# Designing a minibinder for a head decoration protein

The target was a head decoration protein from Aquaspirillaceae.

Target sequence: MTYKSQQNRIAFAGQISKAGESLARATGEQNVGTTPVVAGRFVALAAAGIKELSAVTDVLAGVVVRSPVQDSYSPDEYLSVGKIGHGDGIWVELEGAAARGDKVHVRAVAQAGKPAGKVLAAEVTDKTVPTDLYIINVAAGLAEIGRL

Starting binder: EYWMMKKTVDGNTYLVALEIATDPDGEPVVNLDIHDEKSGKNVGAYVGKSLEQIIEQMLERAKESPEKRKFVINQLKVLKELLKEIKKELEKQ

The predicted pose of the binder on its target:
């Protein structure tokens, strides 16, 4: 048996920052897509699990929650997917600049150097999905998001 | 805090990892990950505010199909062994 005490950081992708009722009861989902999904990014609902976002018409299933041993999940792997309710907070990968109070948009269609599933503080036409979530804090290329 | 061990159940070896942590407000966050050693793939992932909540998720997964029920039974056996080893370690202190 191996025991390790993890050192706390200010923030890392997929880290729960406030364990309310919904996020800390994240569902175990299977990656049923053809590409990996990554901790701290949003994912799309699929018929029998989740997949990487690829279209603005995809339904957001939630955020991939950080695991102590894994941060990328290949097809057929299981992962924790968190839905953000009242009192929840989670650190996610951020594209571009953001400030506390900005409305969260999610990149659904990747572009060169801009992977799907990251959050943005602004709409990009035909590429992002708006949410009812807001930026709470920003640090080190990450955004803490939640419901206000 | 983080614990990890390997355990063989019914001829399959699993790498099980349990993390017990807190958010900045002191609320517990518990993560359980189970990997199949041979494939390296995650075959069970759960997060909750307690082990009870993780077990609730496992039980809901077991209702989805007979195949998933078998997976959950093996995952519970692996978790039970990890908890025994954690208890042994704490008793040495």
């Amino acid at each position: 048996m191996t025991y390790k005490s993890q050192q706390n950081r200010i923030a890392f992708a997929g880290q729960i920052s406030k364990a309310g009722e919904s996020l800390a009861r994240a569902t175990g989902e299977q990656n049923v897509g053809t590409t990996p999904v990554v901790a701290g990014r949003f994912v799309a609902l699929a018929a029998a699990g989740i997949k990487e976002l690829s279209a603005v018409t995809d339904v957001l299933a939630g955020v991939v929650v950080r695991s102590p041993v894994q941060d990328s999940y290949s097809p057929d792997e299981y992962l924790s997917v968190g839905k953000i309710g009242h009192g929840d907070g989670i650190w996610v990968e951020l594209e571009g600049a953001a400030a506390r109070g900005d409305k969260v948009h999610v990149r659904a269609v990747a572009q060169a150097g801009k992977p799907a599933g990251k959050v943005l503080a602004a709409e990009v036409t035909d590429k992002t999905v708006p949410t009812d979530l807001y930026i709470i804090n920003v640090a080190a290329g990450l955004a803490e998001i939640g419901r206000l | 805090e983080y614990w990890m061990m390997k355990k063989t159940v019914d001829g399959n070896t699993y790498l099980v990892a349990l993390e017990i942590a807190t958010d900045p407000d002191g609320e517990p966050v518990v993560n359980l990950d189970i990997h199949d050693e041979k494939s390296g793939k995650n075959v069970g992932a759960y997060v909750g505010k307690s082990l009870e909540q993780i077990i609730e998720q496992m039980l809901e997964r077991a209702k989805e199909s007979p195949e998933k029920r078998k997976f959950v039974i093996n995952q519970l056996k692996v978790l039970k062994e990890l908890l025994k080893e954690i208890k042994k370690e704490l008793e040495k202190q």

Every structure and binding outcome here came from a computer model, and none was measured.

## Trial 1

We began with A17T+E19M+D25N+A45L, which was predicted to weaken binding sharply, so we kept the starting binder as the working design. The variant could not be placed reliably. Binder A45 had rested against target Y78 and L79, where leucine may have been too bulky, and D25N removed the charge that had paired with target K18.

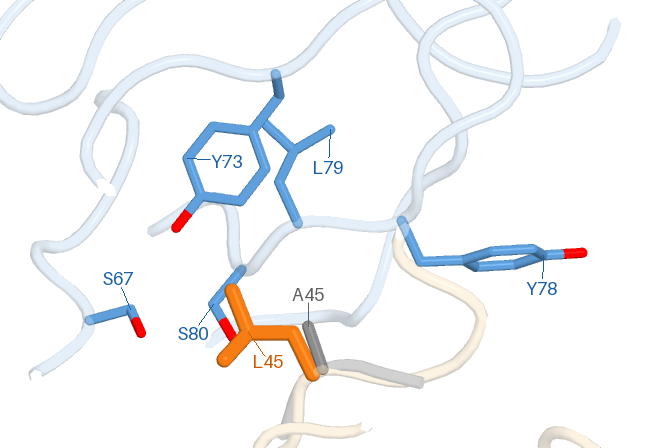
A45L overlaid on the earlier pose, with the old side chain gray, the new one orange, and target residues including Y78 and L79 blue. Dashes in these pictures mark polar contacts in a single prediction; the description keeps to bonds found in a majority of the models.

## Trial 2

D25F+H35L was predicted to boost binding, and became the working design. Binder position 25 traded its salt bridge with target K18 for packing, plausibly because an aromatic ring suits lysine's long hydrocarbon stem. H35L gave up a hydrogen bond to target Q70, leaving only a glancing contact. We could not credit either mutation alone.

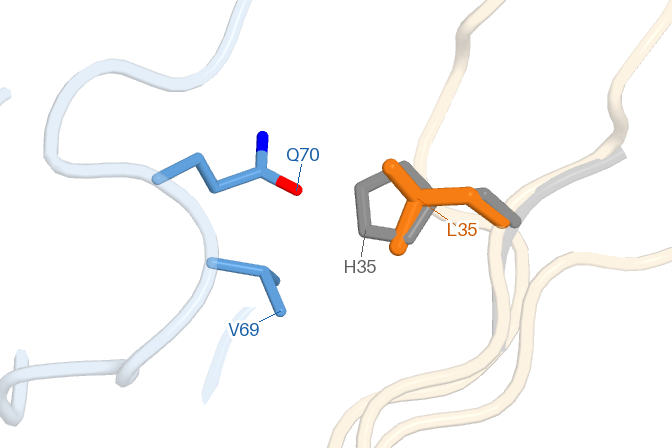
H35L beside target V69 and Q70.

## Trial 3

With F25P+K41R+N42D+E89N, predicted binding diminished greatly, and no reliable pose emerged. Binder K41 had formed a salt bridge with target D76, while binder N42 hydrogen-bonded to target Q70, E77 and Y78. Aspartate at 42 may have been repelled by this acidic stretch.

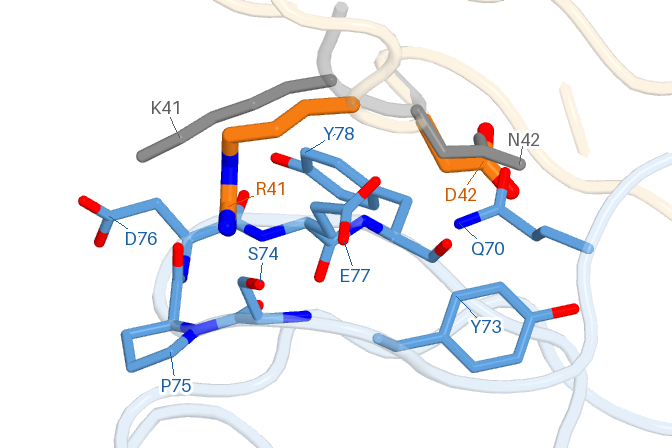
N42D and K41R overlaid on the earlier pose, near target Q70, D76 and E77.

## Trial 4

E27D+Q57I+E85A was predicted to weaken binding. Binder Q57 had hydrogen-bonded to the backbone of target A26; isoleucine, whose side chain cannot do that, lay against target T27 instead. Binder A85 met target M1, and new hydrogen bonds appeared elsewhere, so the contacts did not clearly explain the decline.

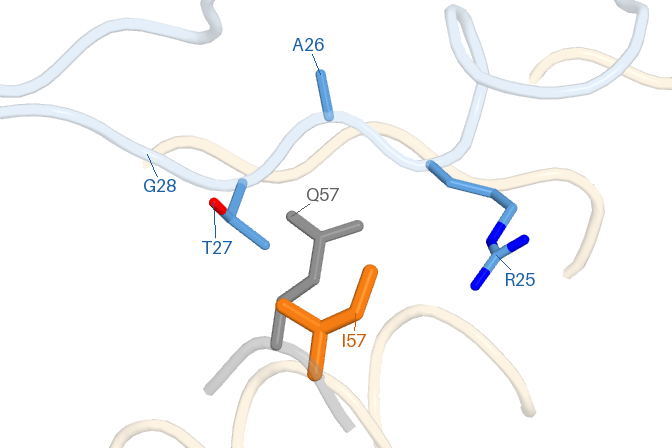
Q57I beside target A26 and T27.

## Trial 5

Next came E19L+V29D+K68R, predicted to diminish binding severely. The model found no convincing pose. In the working design, binder E19 paired with target R66, and binder V29 touched target I16. The mutations probably mismatched both sites, removing a charge beside an arginine and adding one beside a hydrophobic residue.

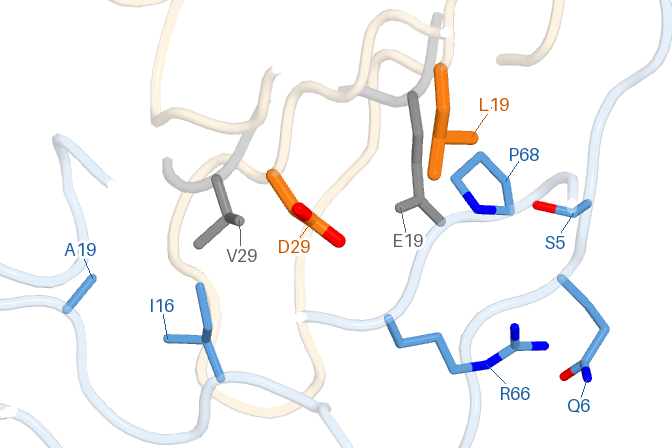
E19L and V29D near target I16, R66 and P68.

## Trial 6

F25V+D33Y+Q57Y was predicted to weaken binding greatly. The binder adopted a different pose, with its residue 25 moving from target K18 to W91. The tyrosines lost the hydrogen bonds that binder D33 and Q57 had made to target S67 and A26, respectively. Perhaps the rings did not fit the original arrangement.

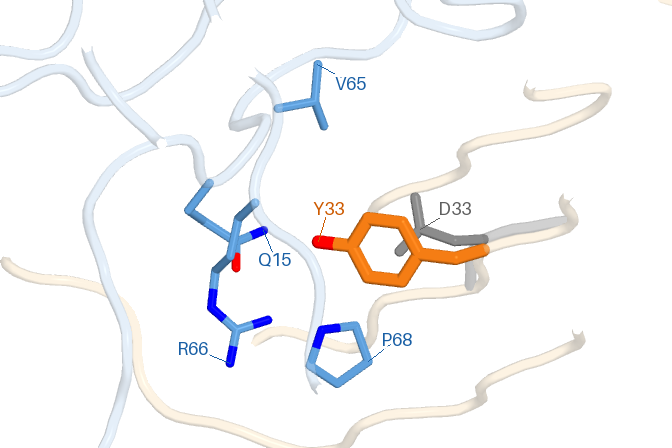
D33Y near target R66 and P68, with the old binder overlaid on the new pose.

## Trial 7

For D23E+A45P+R61N+E85D, the prediction was much weaker binding, with no dependable pose. Proline lacks a backbone NH and may have distorted the binder strand facing target Y78 and L79. The mutations also altered binder D23 and R61, which had hydrogen-bonded to the target backbone at A19 and G28.

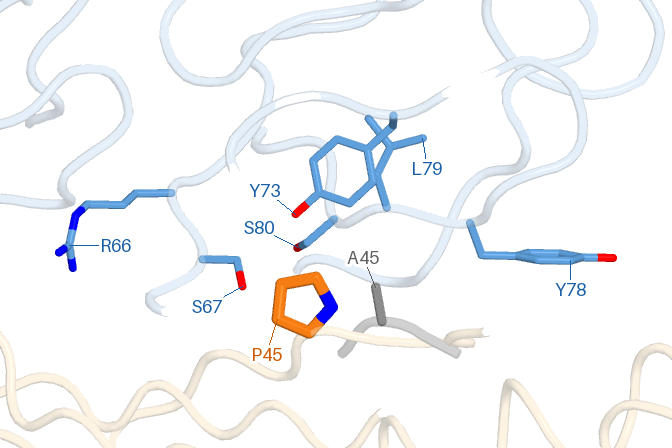
A45P beside target Y78, L79 and S80.

## Trial 8

Y2I+D23L+K68M+I86V was predicted to diminish binding. Binder residue 2 still touched target P68, but lost target V69 and its backbone pairing with target K4. Leucine at binder position 23 spread along target I16 through A19 without aspartate's hydrogen bond, suggesting that broader packing might not replace that polar contact.

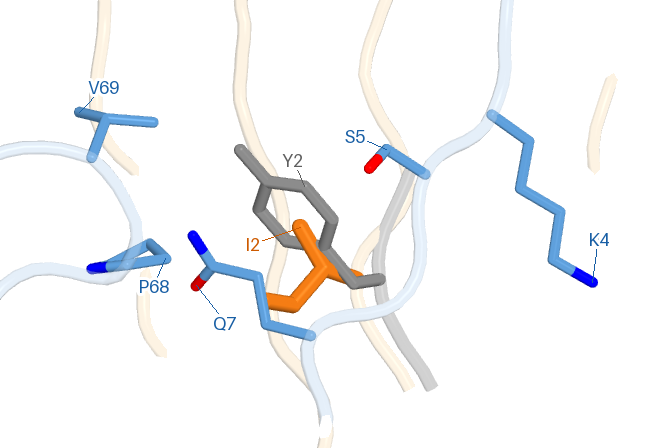
Y2I near target K4, P68 and V69.

## Trial 9

Binding was predicted to weaken steeply with D23M+N42R+Q53L. Binder M23 left target K18 and A19 for A11, F12 and Q15, and the adjoining binder loop lost its hold on target S17 and K18. Binder R42 kept its backbone hydrogen bonds but lacked asparagine's bond to target Q70.

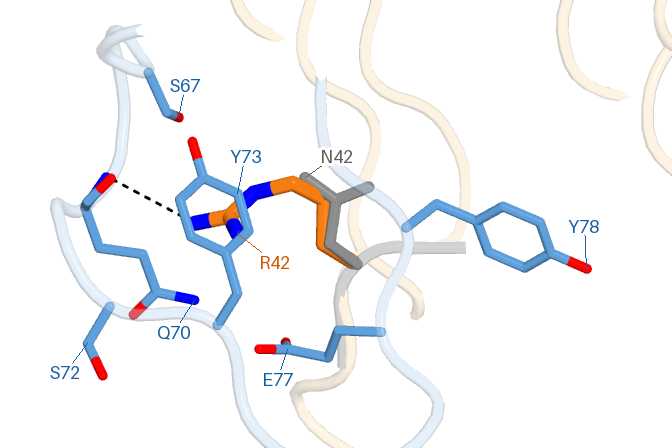
N42R near target Q70, Y73 and E77.

## Trial 10

P24N+E27K+V29I+K49S was predicted to strengthen binding, and all four mutations entered the working design. Binder N24 made a backbone hydrogen bond with target S17, plausibly helped by removing proline, and binder S49 made one with target A24. The larger binder I29 reached target A19 as well as I16, while binder K27 only grazed target A19. Any of these could have contributed.

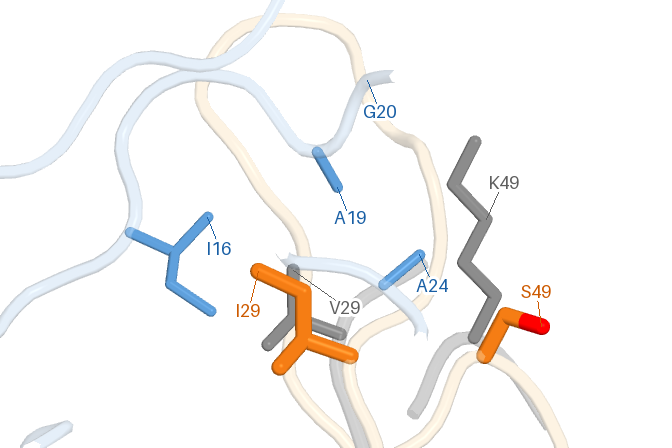
K49S and V29I near target I16, A19 and A24.

## Trial 11

D23W+N42H was predicted to diminish binding sharply. Binder W23 lay against target Q6, abandoning K18 and A19, and binder N24 lost its bond to target S17. Histidine at binder position 42, like arginine before it, preserved the backbone pairing but not the hydrogen bond to target Q70.

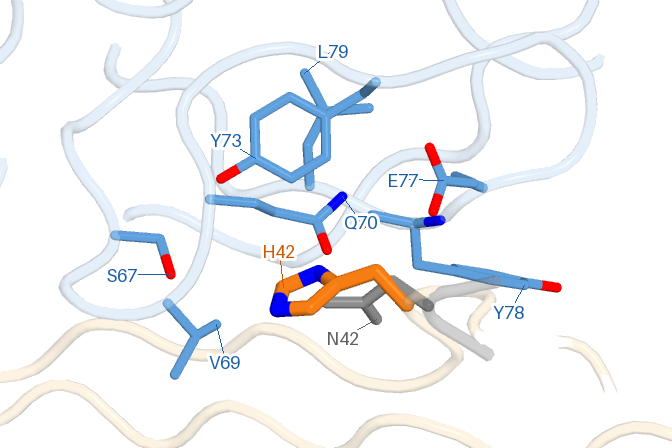
N42H among target Q70, Y73, E77 and Y78.

## Trial 12

The model predicted that N31A+N42D+Y46T+Q53T would greatly weaken binding. Binder positions 31, 46 and 53 kept their contacts, which made position 42 the likeliest culprit. Aspartate resembles asparagine in shape but lacks its side-chain donor; here it lost the bond to target Q70 and put a negative charge beside target E77.

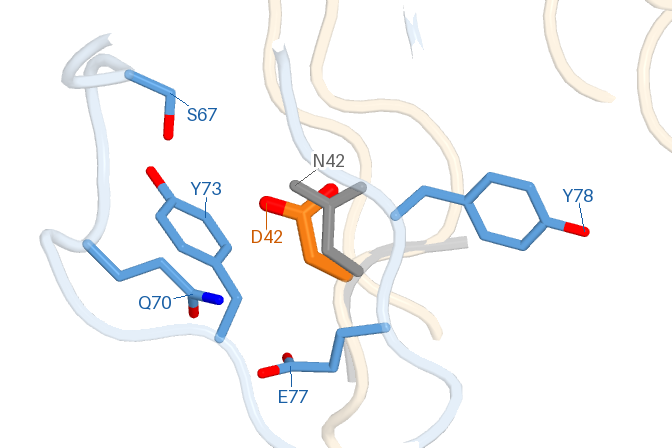
N42D beside target Q70, E77 and Y78.

## Trial 13

E1P+A45V was predicted to diminish binding greatly. Binder residue 1 shifted from target M1 to Y3. Binder V45 added contact with target S80, but binder N42 stopped packing against target E77 and Y78, and binder V47 against target A26. Even valine's modest extra bulk may have pushed its neighbours away.

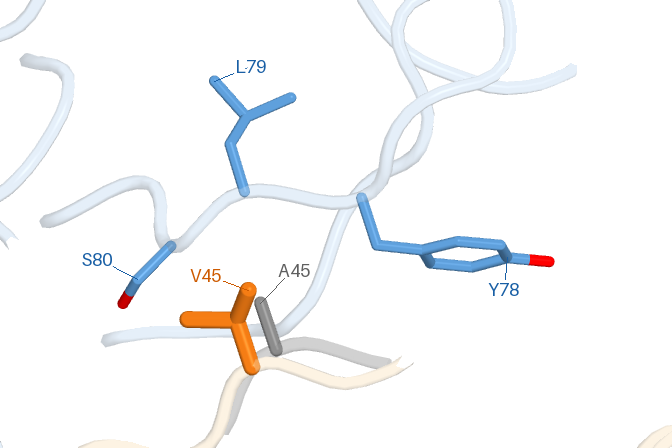
A45V against target Y78, L79 and S80.

## Trial 14

With K41Y+A45V+Y46R, predicted binding weakened severely, and the pose was uncertain. K41Y removed the charge that paired with target D76, while A45V may again have crowded target Y78 and L79. Binder Y46 had only brushed target S80.

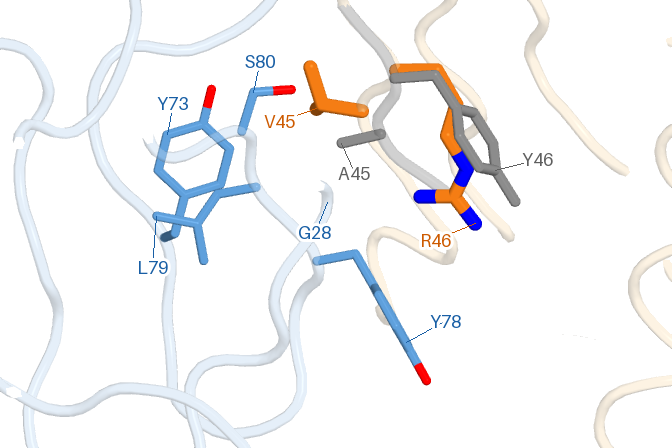
A45V and Y46R overlaid on the earlier pose, near target Y78, L79 and S80.

## Trial 15

I29P+V43I was predicted to weaken binding substantially. Binder residue 43 still only skimmed target Y78. Binder P29 kept target I16 but lost A19, and binder D23 let go of target K18 and A19. Proline probably disturbed the hairpin that presented both binder residues.

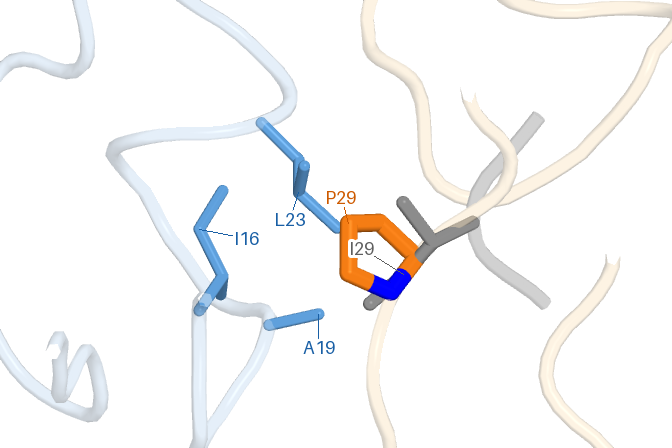
I29P near target I16, A19 and L23.

## Trial 16

Y2L+D33Q+E89D was predicted to boost binding, and we carried all three forward. Binder Q33 exchanged a hydrogen bond to target S67 for packing along S67, P68 and V69, a partly nonpolar stretch that may suit a longer, neutral side chain. Binder L2 touched target P68, where tyrosine had no longer held a steady contact; binder D89 made none.

Elsewhere, binder N31 and V47 gained hydrogen bonds to the target backbone at R66 and A26, while binder R61 lost its bond to target G28. No single mutation could claim the gain.

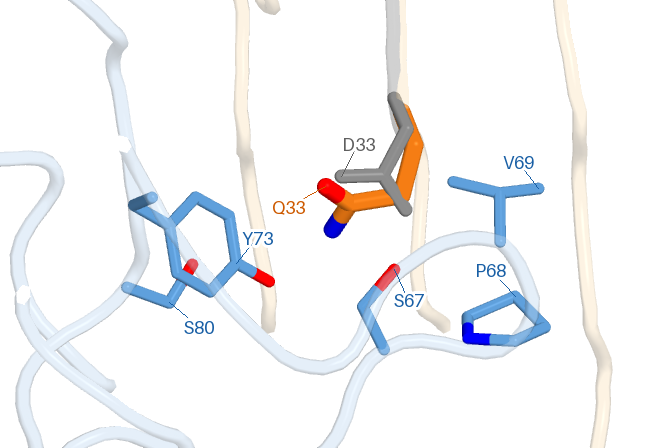
D33Q alongside target S67, P68 and V69.

## Trial 17

D23N+N24P+V47F+Q53K was predicted to diminish binding steeply. Binder F47 reached target I16 and V65 but lost its backbone bond to target A26, perhaps because the ring wedged the chains apart. Binder N23 and P24 lost their hydrogen bonds to target A19 and S17, and binder K53 no longer touched target R25.

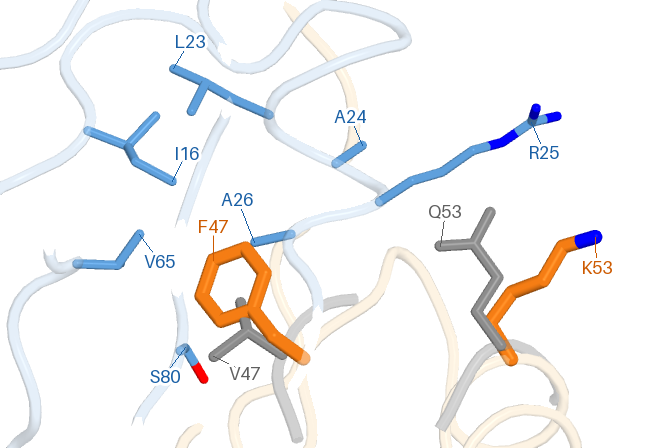
V47F and Q53K near target I16, R25, A26 and V65.

## Trial 18

For D23L+Q33L+G44W+R61N, binding was predicted to weaken greatly, and no trustworthy pose remained. D23L removed the group that bonded to target A19, and G44W introduced a large ring where glycine had just grazed target Y78. Crowding there was plausible, though we could not separate the four effects.

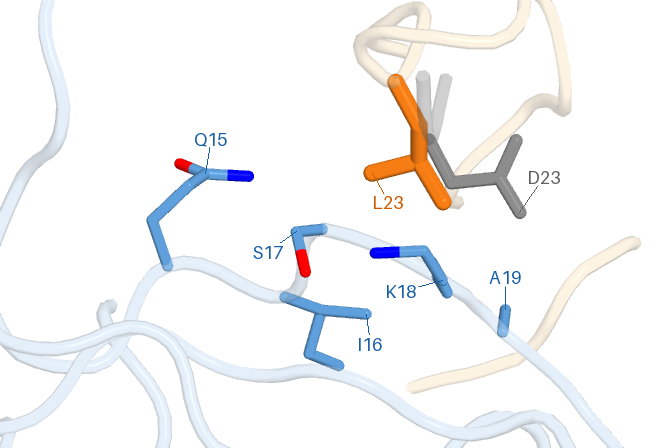
D23L beside target S17, K18 and A19.

## What this target wants from a binder

The best design combined the mutations of trials 2, 10 and 16. It had a confidently modelled interface and was predicted to bind far more strongly than the starting binder.

Final sequence: ELWMMKKTVDGNTYLVALEIATDNFGKPIVNLQILDEKSGKNVGAYVGSSLEQIIEQMLERAKESPEKRKFVINQLKVLKELLKEIKKDLEKQ

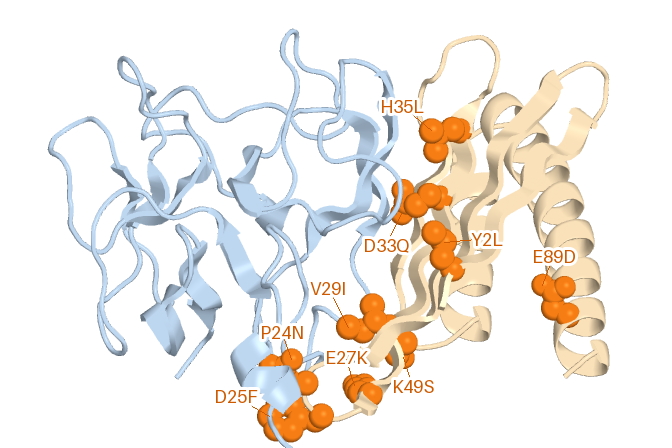
The final complex, with the target pale blue, the binder pale orange, and side chains that differ from the start as orange spheres.

The predictions favored hydrogen bonds to the target's backbone, supported by close-fitting side chains. Because mutations always came in groups, each residue preference is an inference.

Along target I16 to A19, they favored binder D23 and N24 for hydrogen bonding, with hydrophobic F25 and I29 for packing. Along target R66 to V69, they favored binder E19 for its salt bridge, with neutral N31 and Q33 and nonpolar L2.

Around target Q70 and D76 to L79, they favored a positive lysine at binder position 41, asparagine's amide at 42 and a small alanine at 45. Binder V47 and S49 completed the interface by pairing with the backbone of target A26 and A24.

As for what to avoid, every variant that replaced binder E19, D23, K41, N42 or A45 was predicted to weaken binding. So were those with proline at binder position 29, a charge there, or large rings at 33, 44 or 47. Extra packing at one position often came with lost contacts elsewhere, so each mutation needed judging across the whole interface.